User: What is the target, and where does the antibody sit on it?

Reply: It is a RimJ/RimL family N-acetyltransferase from Streptomyces, or possibly one domain of it. The site spans a helix, neighboring strands and an arginine-bearing loop near the end of the chain.

User: Here is the target: MASGACRSLARWAFDDAGLFRLELGHRVNNPASCRVAGAAGFAVEGLQRQKLEYDGVRHDVETHARLATDPEPAEAGRPARPPAT

And here is the starting antibody Fv: VH: EVQLVQSGAEVKKPGESLKISCKASGYNFTRYRMGWVRQMPGKGLEWMGIIYTNNGGTRYSPSFQGQVTISADKSISTAYLQWSSLKASDTAMYYCARPFNYYPGLDYWGQGTLVTVSS VL: DIQMTQSPSSLSASVGDRVTITCQASQDIDDFLNWYQQKPGKAPKLLIYDADYLETGVPSRFSGSGSGTDFTLTISSLQPEDIATYYCQQDYNITLFTFGQGTKVEIK

Modelled complex:
């Protein structure tokens, strides 16, 4: 999910749906998702040990959250790259 | 301005405990991970582990698992690296370093804490 | 874990020379590769991130290239202040970074 789309969805969730807290998790070996989460203002919070299993291999998950009271994400100081297709 | 300021150099004997600190300023401490890097004299950089400063979750490189403890006190924006029983082989420079949240390259480093362990 | 192998371990070059340092990952890490410069007695400094982006304040004589498993740091015209050890580091696994062993660059 591109960071711009993620930012727009978060704005809708807070302003229109009335949600307070949004959560996002990704495998620690999925750094592209980390880029999207960070650029969309989802701060890192923690690590969930071996939460996901694919093909018999379990993976740690990094968790991010964004609160309705969190500051709007600033434009990134570093250029974003499109995710690999 | 982002700064990571580490505690001063330490001279210790084998078997003693030690806790060194890394105080962060100029950013929201709980919104970023914090890492620790070891550099033995004349050697390269070694990743030790990471802490999620918001909720205290940690992950260690395999060679450091069970050898050190990484912790943080978010009320004072400080990360810690701790040994319960130092060995001579723990003699090294220790850096704290902050992964950037989008691209987790280590964009800010502490000045280093030299730990010397000798009998 | 992901191993990073740098080449060469050391080199000596003249001011103005083009210097090339290579880094090889033990698996495909896409472009999740950083380069650091460490001058004697100083903390390391982020030089290049995401394989080929220069960190703020880094001189344009530095460049990075590569993706997948093979990466290169290039100094187009070596300067005296570039005496340092250079390290590559993967951040493909965001909780378990690994560094290359380092490349020491000296002036003849």
């Amino acid at each position: 999910m591109a960071s711009g789309a993620c930012r727009s969805l978060a704005r809708w969730a807070f302003d229109d749906a009335g949600l307070f807290r949004l959560e996002l998790g990704h495998r620690v070996n999925n750094p592209a998702s980390c880029r999207v989460a960070g650029a969309a203002g989802f701060a890192v919070e923690g690590l969930q040990r071996q939460k996901l299993e694919y093909d018999g291999v379990r993976h740690d998950v990094e968790t991010h959250a964004r609160l309705a009271t969190d500051p709007e994400p600033a434009e990134a100081g570093r250029p974003a790259r499109p995710p690999a297709t | 301005e982002v700064q990571l300021v580490q505690s001063g150099a330490e001279v210790k004997k084998p078997g003693e405990s030690l806790k060194i600190s890394c105080k962060a300023s100029g950013y929201n401490f709980t919104r970023y991970r914090m890492g620790w890097v070891r550099q033995m004299p004349g050697k390269g950089l070694e990743w030790m582990g990471i802490i999620y400063t918001n909720n205290g979750g940690t992950r260690y490189s395999p060679s450091f698992q069970g050898q050190v403890t990484i912790s943080a006190d978010k009320s004072i924006s400080t990360a810690y690296l701790q040994w319960s029983s130092l060995k001579a082989s723990d003699t090294a420079m220790y850096y704290c370093a902050r992964p950037f949240n989008y691209y987790p390259g280590l964009d800010y480093w502490g000045q280093g804490t030299l730990v010397t362990v000798s009998s | 874990d992901i191993q990073m192998t740098q080449s060469p371990s050391s080199l000596s070059a003249s001011v103005g020379d083009r210097v090339t340092i290579t880094c090889q990952a033990s698996q495909d890490i896409d472009d999740f590769l950083n380069w650091y410069q460490q001058k004697p007695g100083k903390a390391p400094k982020l030089l290049i991130y995401d394989a080929d982006y220069l960190e703020t304040g880094v001189p344009s004589r530095f460049s990075g290239s590569g993706s997948g498993t093979d990466f290169t740091l290039t100094i187009s015209s070596l300067q005296p202040e570039d005496i340092a050890t250079y390290y590559c580091q993967q951040d493909y696994n965001i909780t378990l970074f690994t560094f290359g062993q380092g490349t020491k660059v000296e002036i003849k």

How should I read the results?

Reply: Every structure and every effect on binding is computed from a model of the interface, not measured. HC and LC mark the antibody's heavy and light chains, each numbered sequentially rather than by an antibody scheme. Each mutant is built on the best design so far and compared with it.

User: Good or bad for binding: HC R33Q with LC D52G and T95P?

Reply: Very bad, by prediction, so the starting design stays. HC Arg33 and LC Asp52 originally form salt bridges with target Glu62 and Arg81, respectively, and LC Thr95 rests against target Val28. The mutant cannot be placed reliably. Removing the charge pairs is a plausible cause, though the proline could also distort its loop.

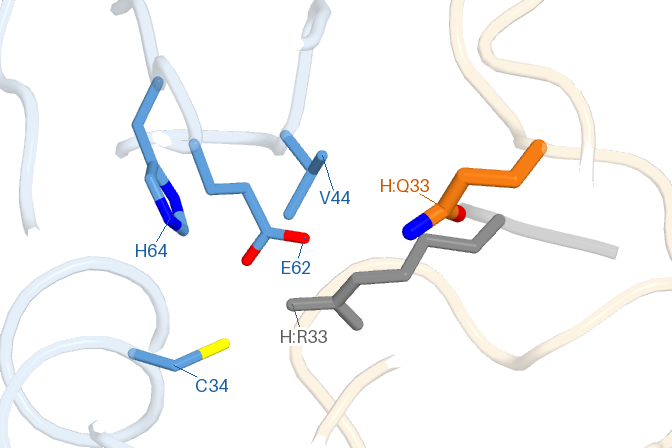
HC R33Q, with the old side chain gray and the new one orange, near target Val44 and Glu62 in blue. These views use one predicted model apiece and draw its polar contacts as dashes; the text goes by what most predictions agree on, which may be fewer bonds.

User: Describe the change in predicted affinity from HC Y52V with LC F32W and Y53V.

Reply: Predicted affinity holds about steady, and nothing is kept. HC Val52 still lies along target Val44 to Leu47 but lacks the tyrosine's hydrogen bond to target Glu62. LC Trp32 covers the same residues as phenylalanine, while LC Val53 lets go of target Pro79 and Arg81. These losses may be cheap, or offset by the larger ring.

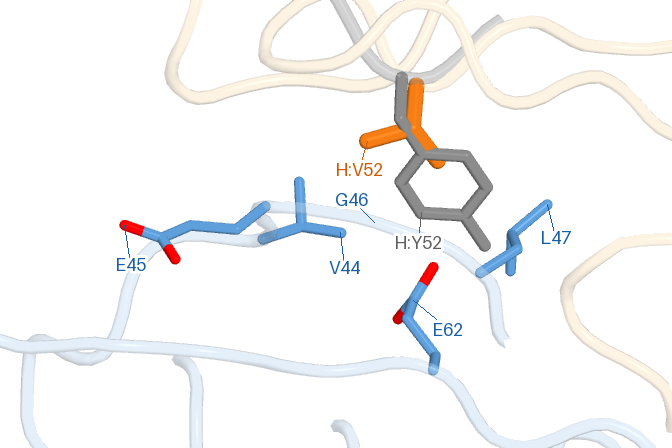
HC Y52V beside target Val44, Leu47 and Glu62.

User: Rate LC F32Y with I94V: helps, hurts, or neutral?

Reply: It helps predicted binding, and both substitutions carry forward. LC Tyr32 adds a hydrogen bond to the backbone of target Ala32. The smaller LC Val94, in CDR-L3, keeps its backbone bond with target Val28 and trades contact with target Glu62 for Pro31. Either could account for the gain.

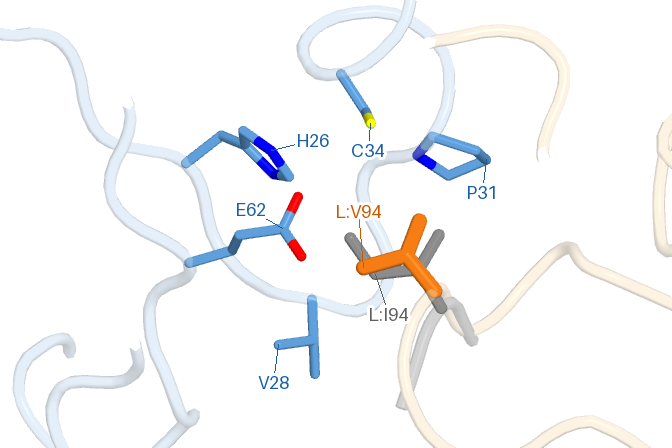
LC I94V among target Val28, Pro31, Cys34 and Glu62.

User: If the best design so far acquires HC R33Y and N101W, which way does binding move?

Reply: Downward, the model predicts, so neither is kept. HC Asn101 only grazes the target, whereas tryptophan lies against target Cys34, Gly38, Ala43, Val44 and His64. HC Tyr33, however, cannot replace the arginine's salt bridge to target Glu62. That loss may outweigh the added packing.

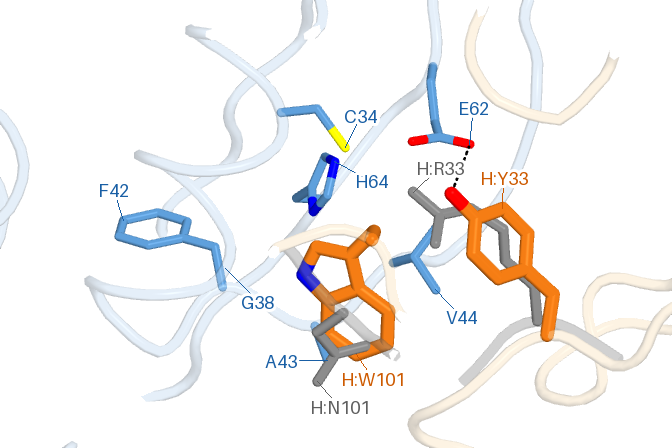
HC N101W and R33Y with target Cys34, Val44, Glu62 and His64.

User: Are HC N54A and LC V94W good or bad for binding?

Reply: The prediction is very bad, and both are dropped. Beforehand, HC Asn54 touches target Glu45, and LC Val94 nestles among target Val28, Pro31 and Cys34. No dependable arrangement emerges for the mutant. Tryptophan may be too bulky for that spot, although the alanine could share the blame.

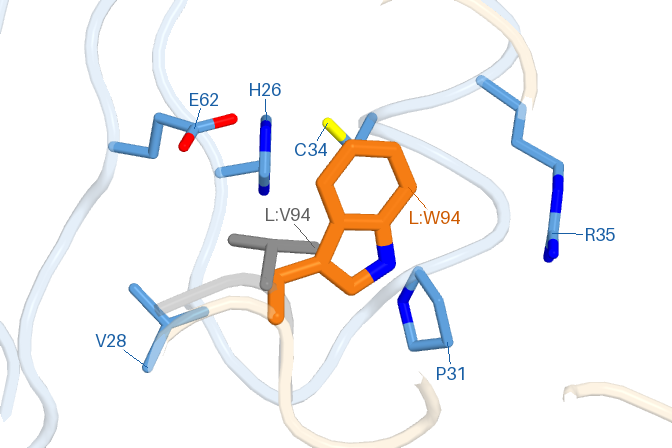
LC V94W near target Val28, Pro31 and Cys34.

User: What happens to predicted affinity with HC R59L plus LC D31N and D50L?

Reply: Predicted affinity falls, and the mutant is set aside. HC Arg59 normally pairs with target Asp60, LC Asp31 with target Arg81, and LC Asp50 with target Arg35 and Arg81. Neutral replacements cannot form salt bridges, which probably explains the fall, but the new complex is too uncertain to read.

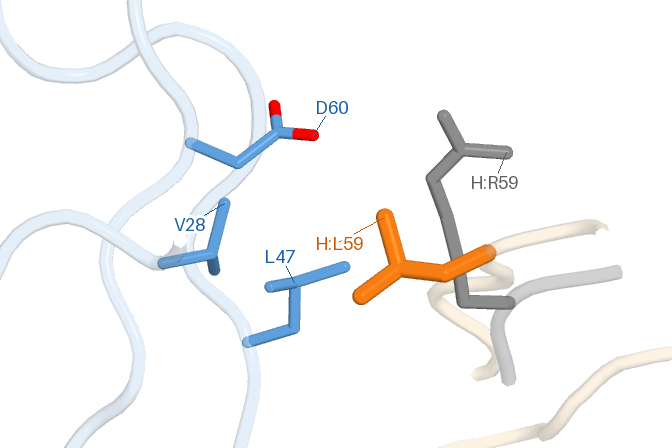
HC R59L beside target Val28, Leu47 and Asp60.

User: Do HC T53I, F100H and N101Q help, hurt, or come out neutral?

Reply: They are roughly neutral in the model and are not adopted. HC position 53 has no lasting contact either way. In CDR-H3, HC His100 loses the phenylalanine's contact with target Arg78, while the longer HC Gln101 brushes more of the target without settling against it.

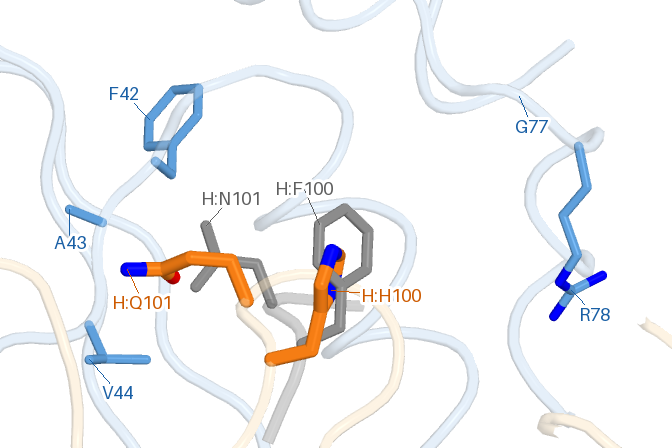
HC N101Q and F100H with target Ala43, Val44 and Arg78.

User: Suppose the design takes on HC D107Q with LC D50E and V94T. Where does binding go?

Reply: Downward, by prediction, so none is kept. HC Gln107 gives up a salt bridge to target Arg78. LC Glu50 still pairs with target Arg35 but switches from target Arg81 to Arg78. LC Thr94 gains a hydrogen bond to target Glu62 yet stops packing against target Val28. The lost charge or the more polar threonine could be responsible.

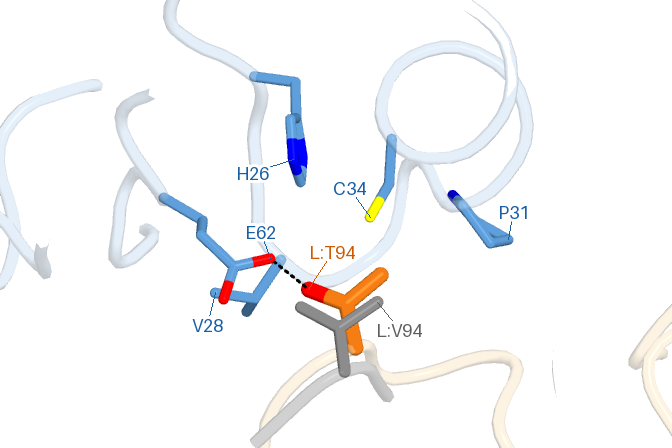
LC V94T among target His26, Val28, Cys34 and Glu62.

User: Good or bad for binding: HC N101Q and G105L with LC Y32F?

Reply: Good, as modelled, and all three carry forward. HC Gln101 now rests on target Ala43 and forms a backbone-to-backbone hydrogen bond with target Val44, while neighboring HC Tyr102 spreads over target Gly41 to Ala43. HC Leu105 just reaches target Arg78 and Arg81, and LC Phe32 loses the bond to target Ala32. The same glutamine makes only glancing contact in the earlier mutant, so its fit seems to depend on the surrounding loop.

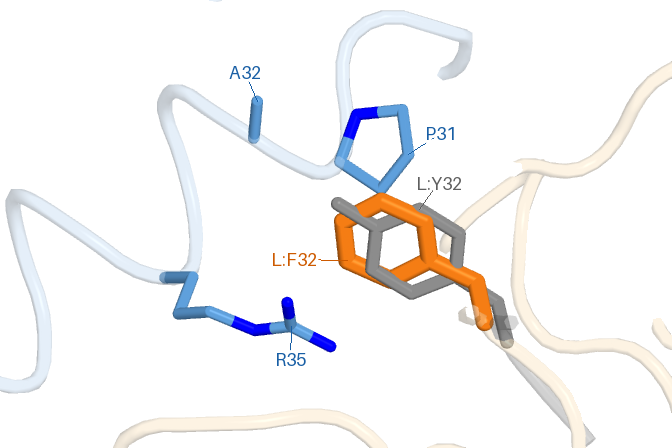
LC Y32F beside target Pro31, Ala32 and Arg35.

User: How does predicted affinity respond to HC Y108D and LC Y49G?

Reply: Predicted affinity stays about level, and both tyrosines remain. HC position 108 has no consistent target contact with either side chain. LC position 49, in the framework, swaps a faint touch on target Arg78 for one on Arg81, so there seems little to lose.

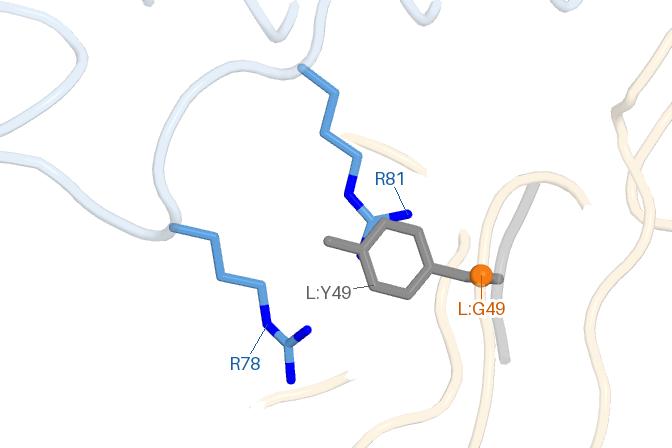
LC Y49G near target Arg78 and Arg81.

User: Rate HC Y52K, N54L and D107T: helps, hurts, or neutral?

Reply: It hurts predicted binding badly, and the mutant is discarded. In CDR-H2, HC Tyr52 covers target Val44, Gly46 and Leu47 and hydrogen-bonds to target Glu62, while HC Asn54 bonds to the backbone of target Glu45. HC Asp107 has no stable contact at this stage. The mutant's placement is unresolved, but disrupted contact with the target's strands is a reasonable guess.

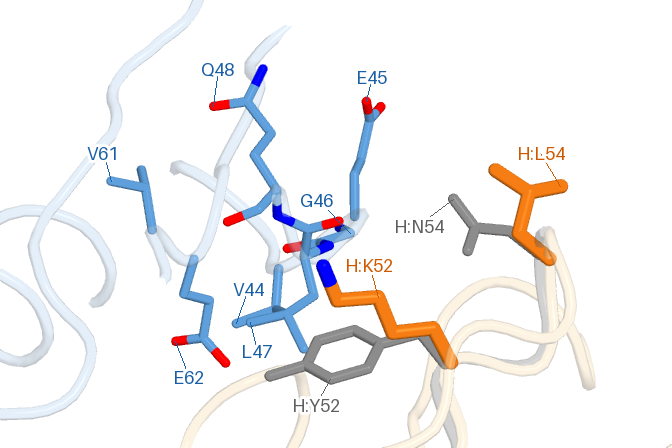
HC Y52K and N54L, laid onto the earlier design's pose, with target Val44, Glu45, Leu47 and Glu62.

User: With HC G57V and F100N added, which direction would binding move?

Reply: Upward, the model suggests, and both are kept. HC Val57 meets target Leu47, offering a hydrophobic side chain where glycine has none. HC position 100 makes no lasting contact before or after. The valine is the more visible explanation, but its effect is not isolated.

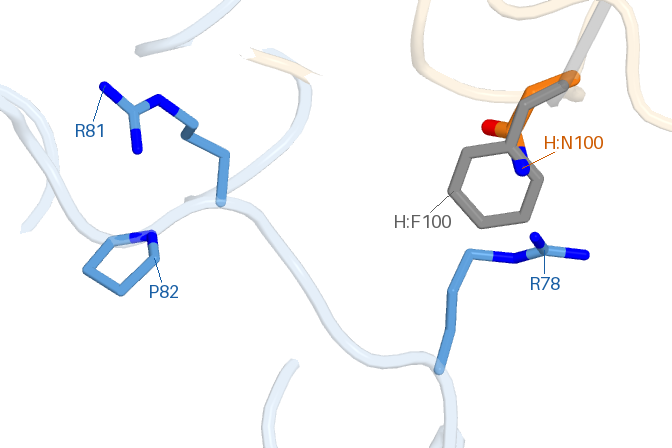
HC F100N with target Arg78, Arg81 and Pro82.

User: Are HC Y52M, Y102S and Y103R good or bad for binding?

Reply: Bad, by prediction, so the tyrosines stay. HC Met52 loses the hydrogen bond to target Glu62, and HC Ser102 leaves target Gly41 to Ala43. HC Arg103 puts a positive charge close to target Arg35. New bonds to the target's backbone form, but HC Gln101 loses its bond with target Val44. Repulsion and reduced aromatic packing may both contribute.

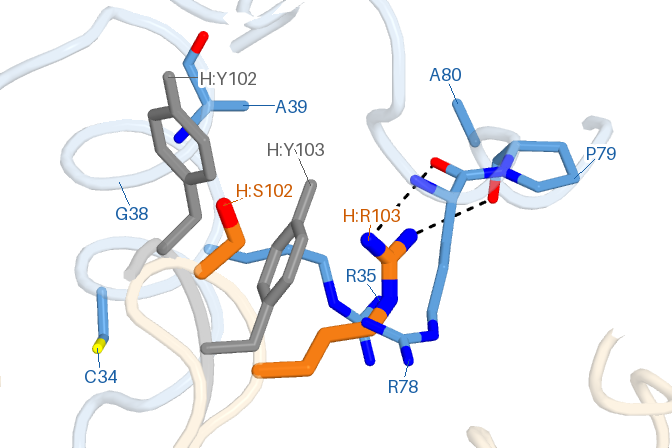
HC Y102S and Y103R, with the old binder laid onto the new pose, near target Arg35, Gly38 and Arg78.

User: Describe the change in predicted affinity from HC D107E with LC F32Y and D91N.

Reply: Predicted affinity rises, and all three carry forward. The longer HC Glu107 keeps the salt bridge that aspartate now makes with target Arg78 and also lies against that residue. LC Tyr32 restores the hydrogen bond to target Ala32, while LC position 91 only skims target Pro31 either way. Their shares of the gain cannot be separated.

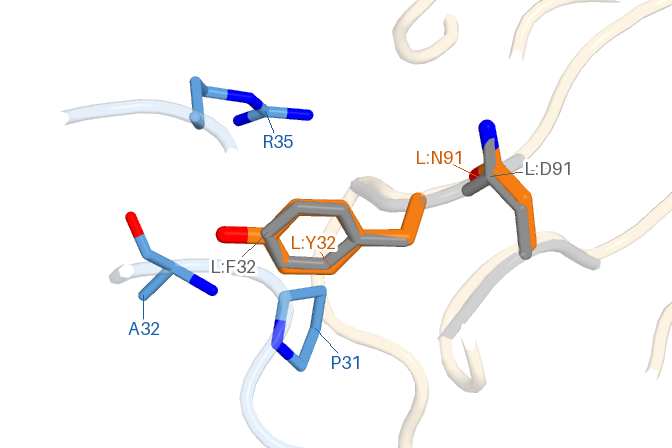
LC F32Y and D91N beside target Pro31, Ala32 and Arg35.

User: Helpful, harmful or neutral: HC Q101D and P104D with LC T95I?

Reply: Very harmful to predicted binding, so none is kept. HC Asp101 loses the backbone bond with target Val44, and HC Asp104 replaces a lightly touching proline with a negative charge near target Glu62. HC Tyr103 also loses its bonds to target Gly38 and Ala39. Repulsion and a looser CDR-H3 may overwhelm the closer contact of LC Ile95 with target Val28.

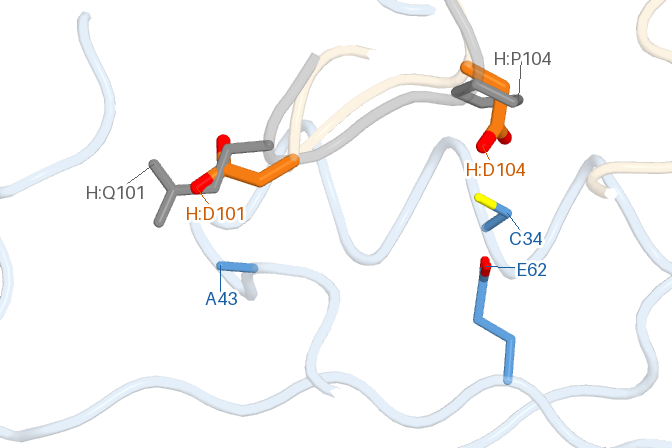
HC Q101D and P104D near target Cys34, Ala43 and Glu62.

User: If the best design so far acquires HC V57G and L105G with LC V94T, where does binding head?

Reply: Sharply downward in the model, and the design stays unchanged. The glycines give up packing against target Leu47 and Arg78, respectively. LC Thr94 again bonds to target Glu62 while losing its packing against target Val28, and HC Tyr103 loses contact with target Arg35 and Gly38. Stripping nonpolar surface from several places probably adds up.

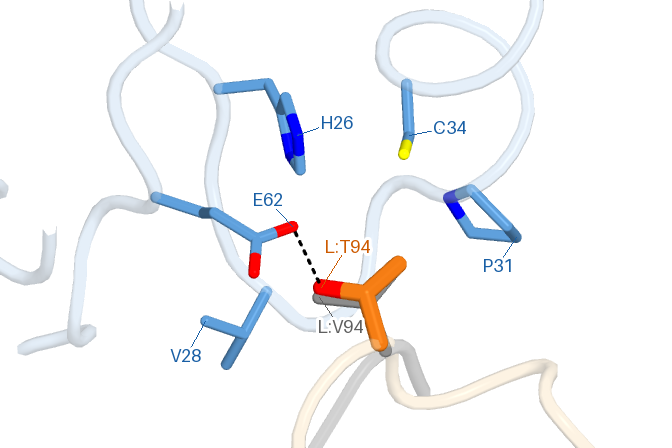
LC V94T with target His26, Val28, Pro31 and Glu62.

User: Which design is best overall?

Reply: The one carrying HC G57V, F100N, N101Q, G105L and D107E with LC F32Y, D91N and I94V. Its predicted binding is far better than the starting design's, and its interface is modelled with confidence.

Its sequence is: VH: EVQLVQSGAEVKKPGESLKISCKASGYNFTRYRMGWVRQMPGKGLEWMGIIYTNNGVTRYSPSFQGQVTISADKSISTAYLQWSSLKASDTAMYYCARPNQYYPLLEYWGQGTLVTVSS VL: DIQMTQSPSSLSASVGDRVTITCQASQDIDDYLNWYQQKPGKAPKLLIYDADYLETGVPSRFSGSGSGTDFTLTISSLQPEDIATYYCQQNYNVTLFTFGQGTKVEIK

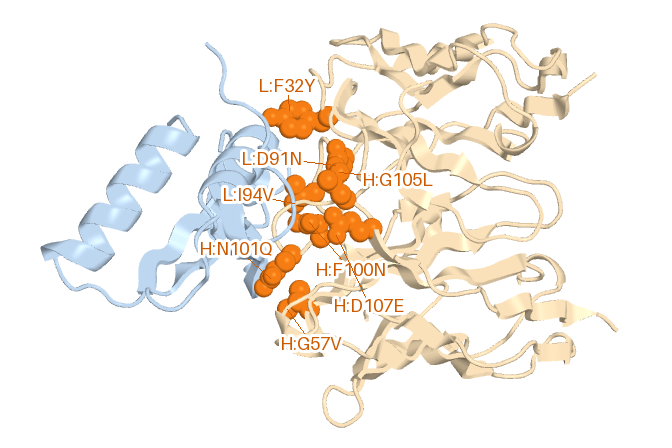
The whole final complex, with the target pale blue, the binder pale orange and side chains that differ from the start as orange spheres.

User: What does this target want from a binder?

Reply: The predictions favor matched charges: acidic LC Asp31, Asp50 and Glu55 and HC Glu107 around target Arg35, Arg78 and Arg81, with HC Arg33 and Arg59 facing target Glu62 and Asp60.

Along the target's strands, they favor HC Tyr52 for packing, with HC Asn54 and Gln101 bonding to the backbone. Over the helix and adjoining loop, they favor tyrosines at HC 102 and 103 and LC 32, although LC 32 appears to tolerate other aromatics. Modest hydrophobic side chains suit HC 57, HC 105 and LC 94, against target Leu47, Arg78 and Val28, respectively.

They disfavor mutants that remove the charge at HC 33 or several salt bridges at once, place like charges near target Arg35 or Glu62, or put tryptophan or threonine at LC 94. Because every mutant combines substitutions, each single-position preference remains an inference.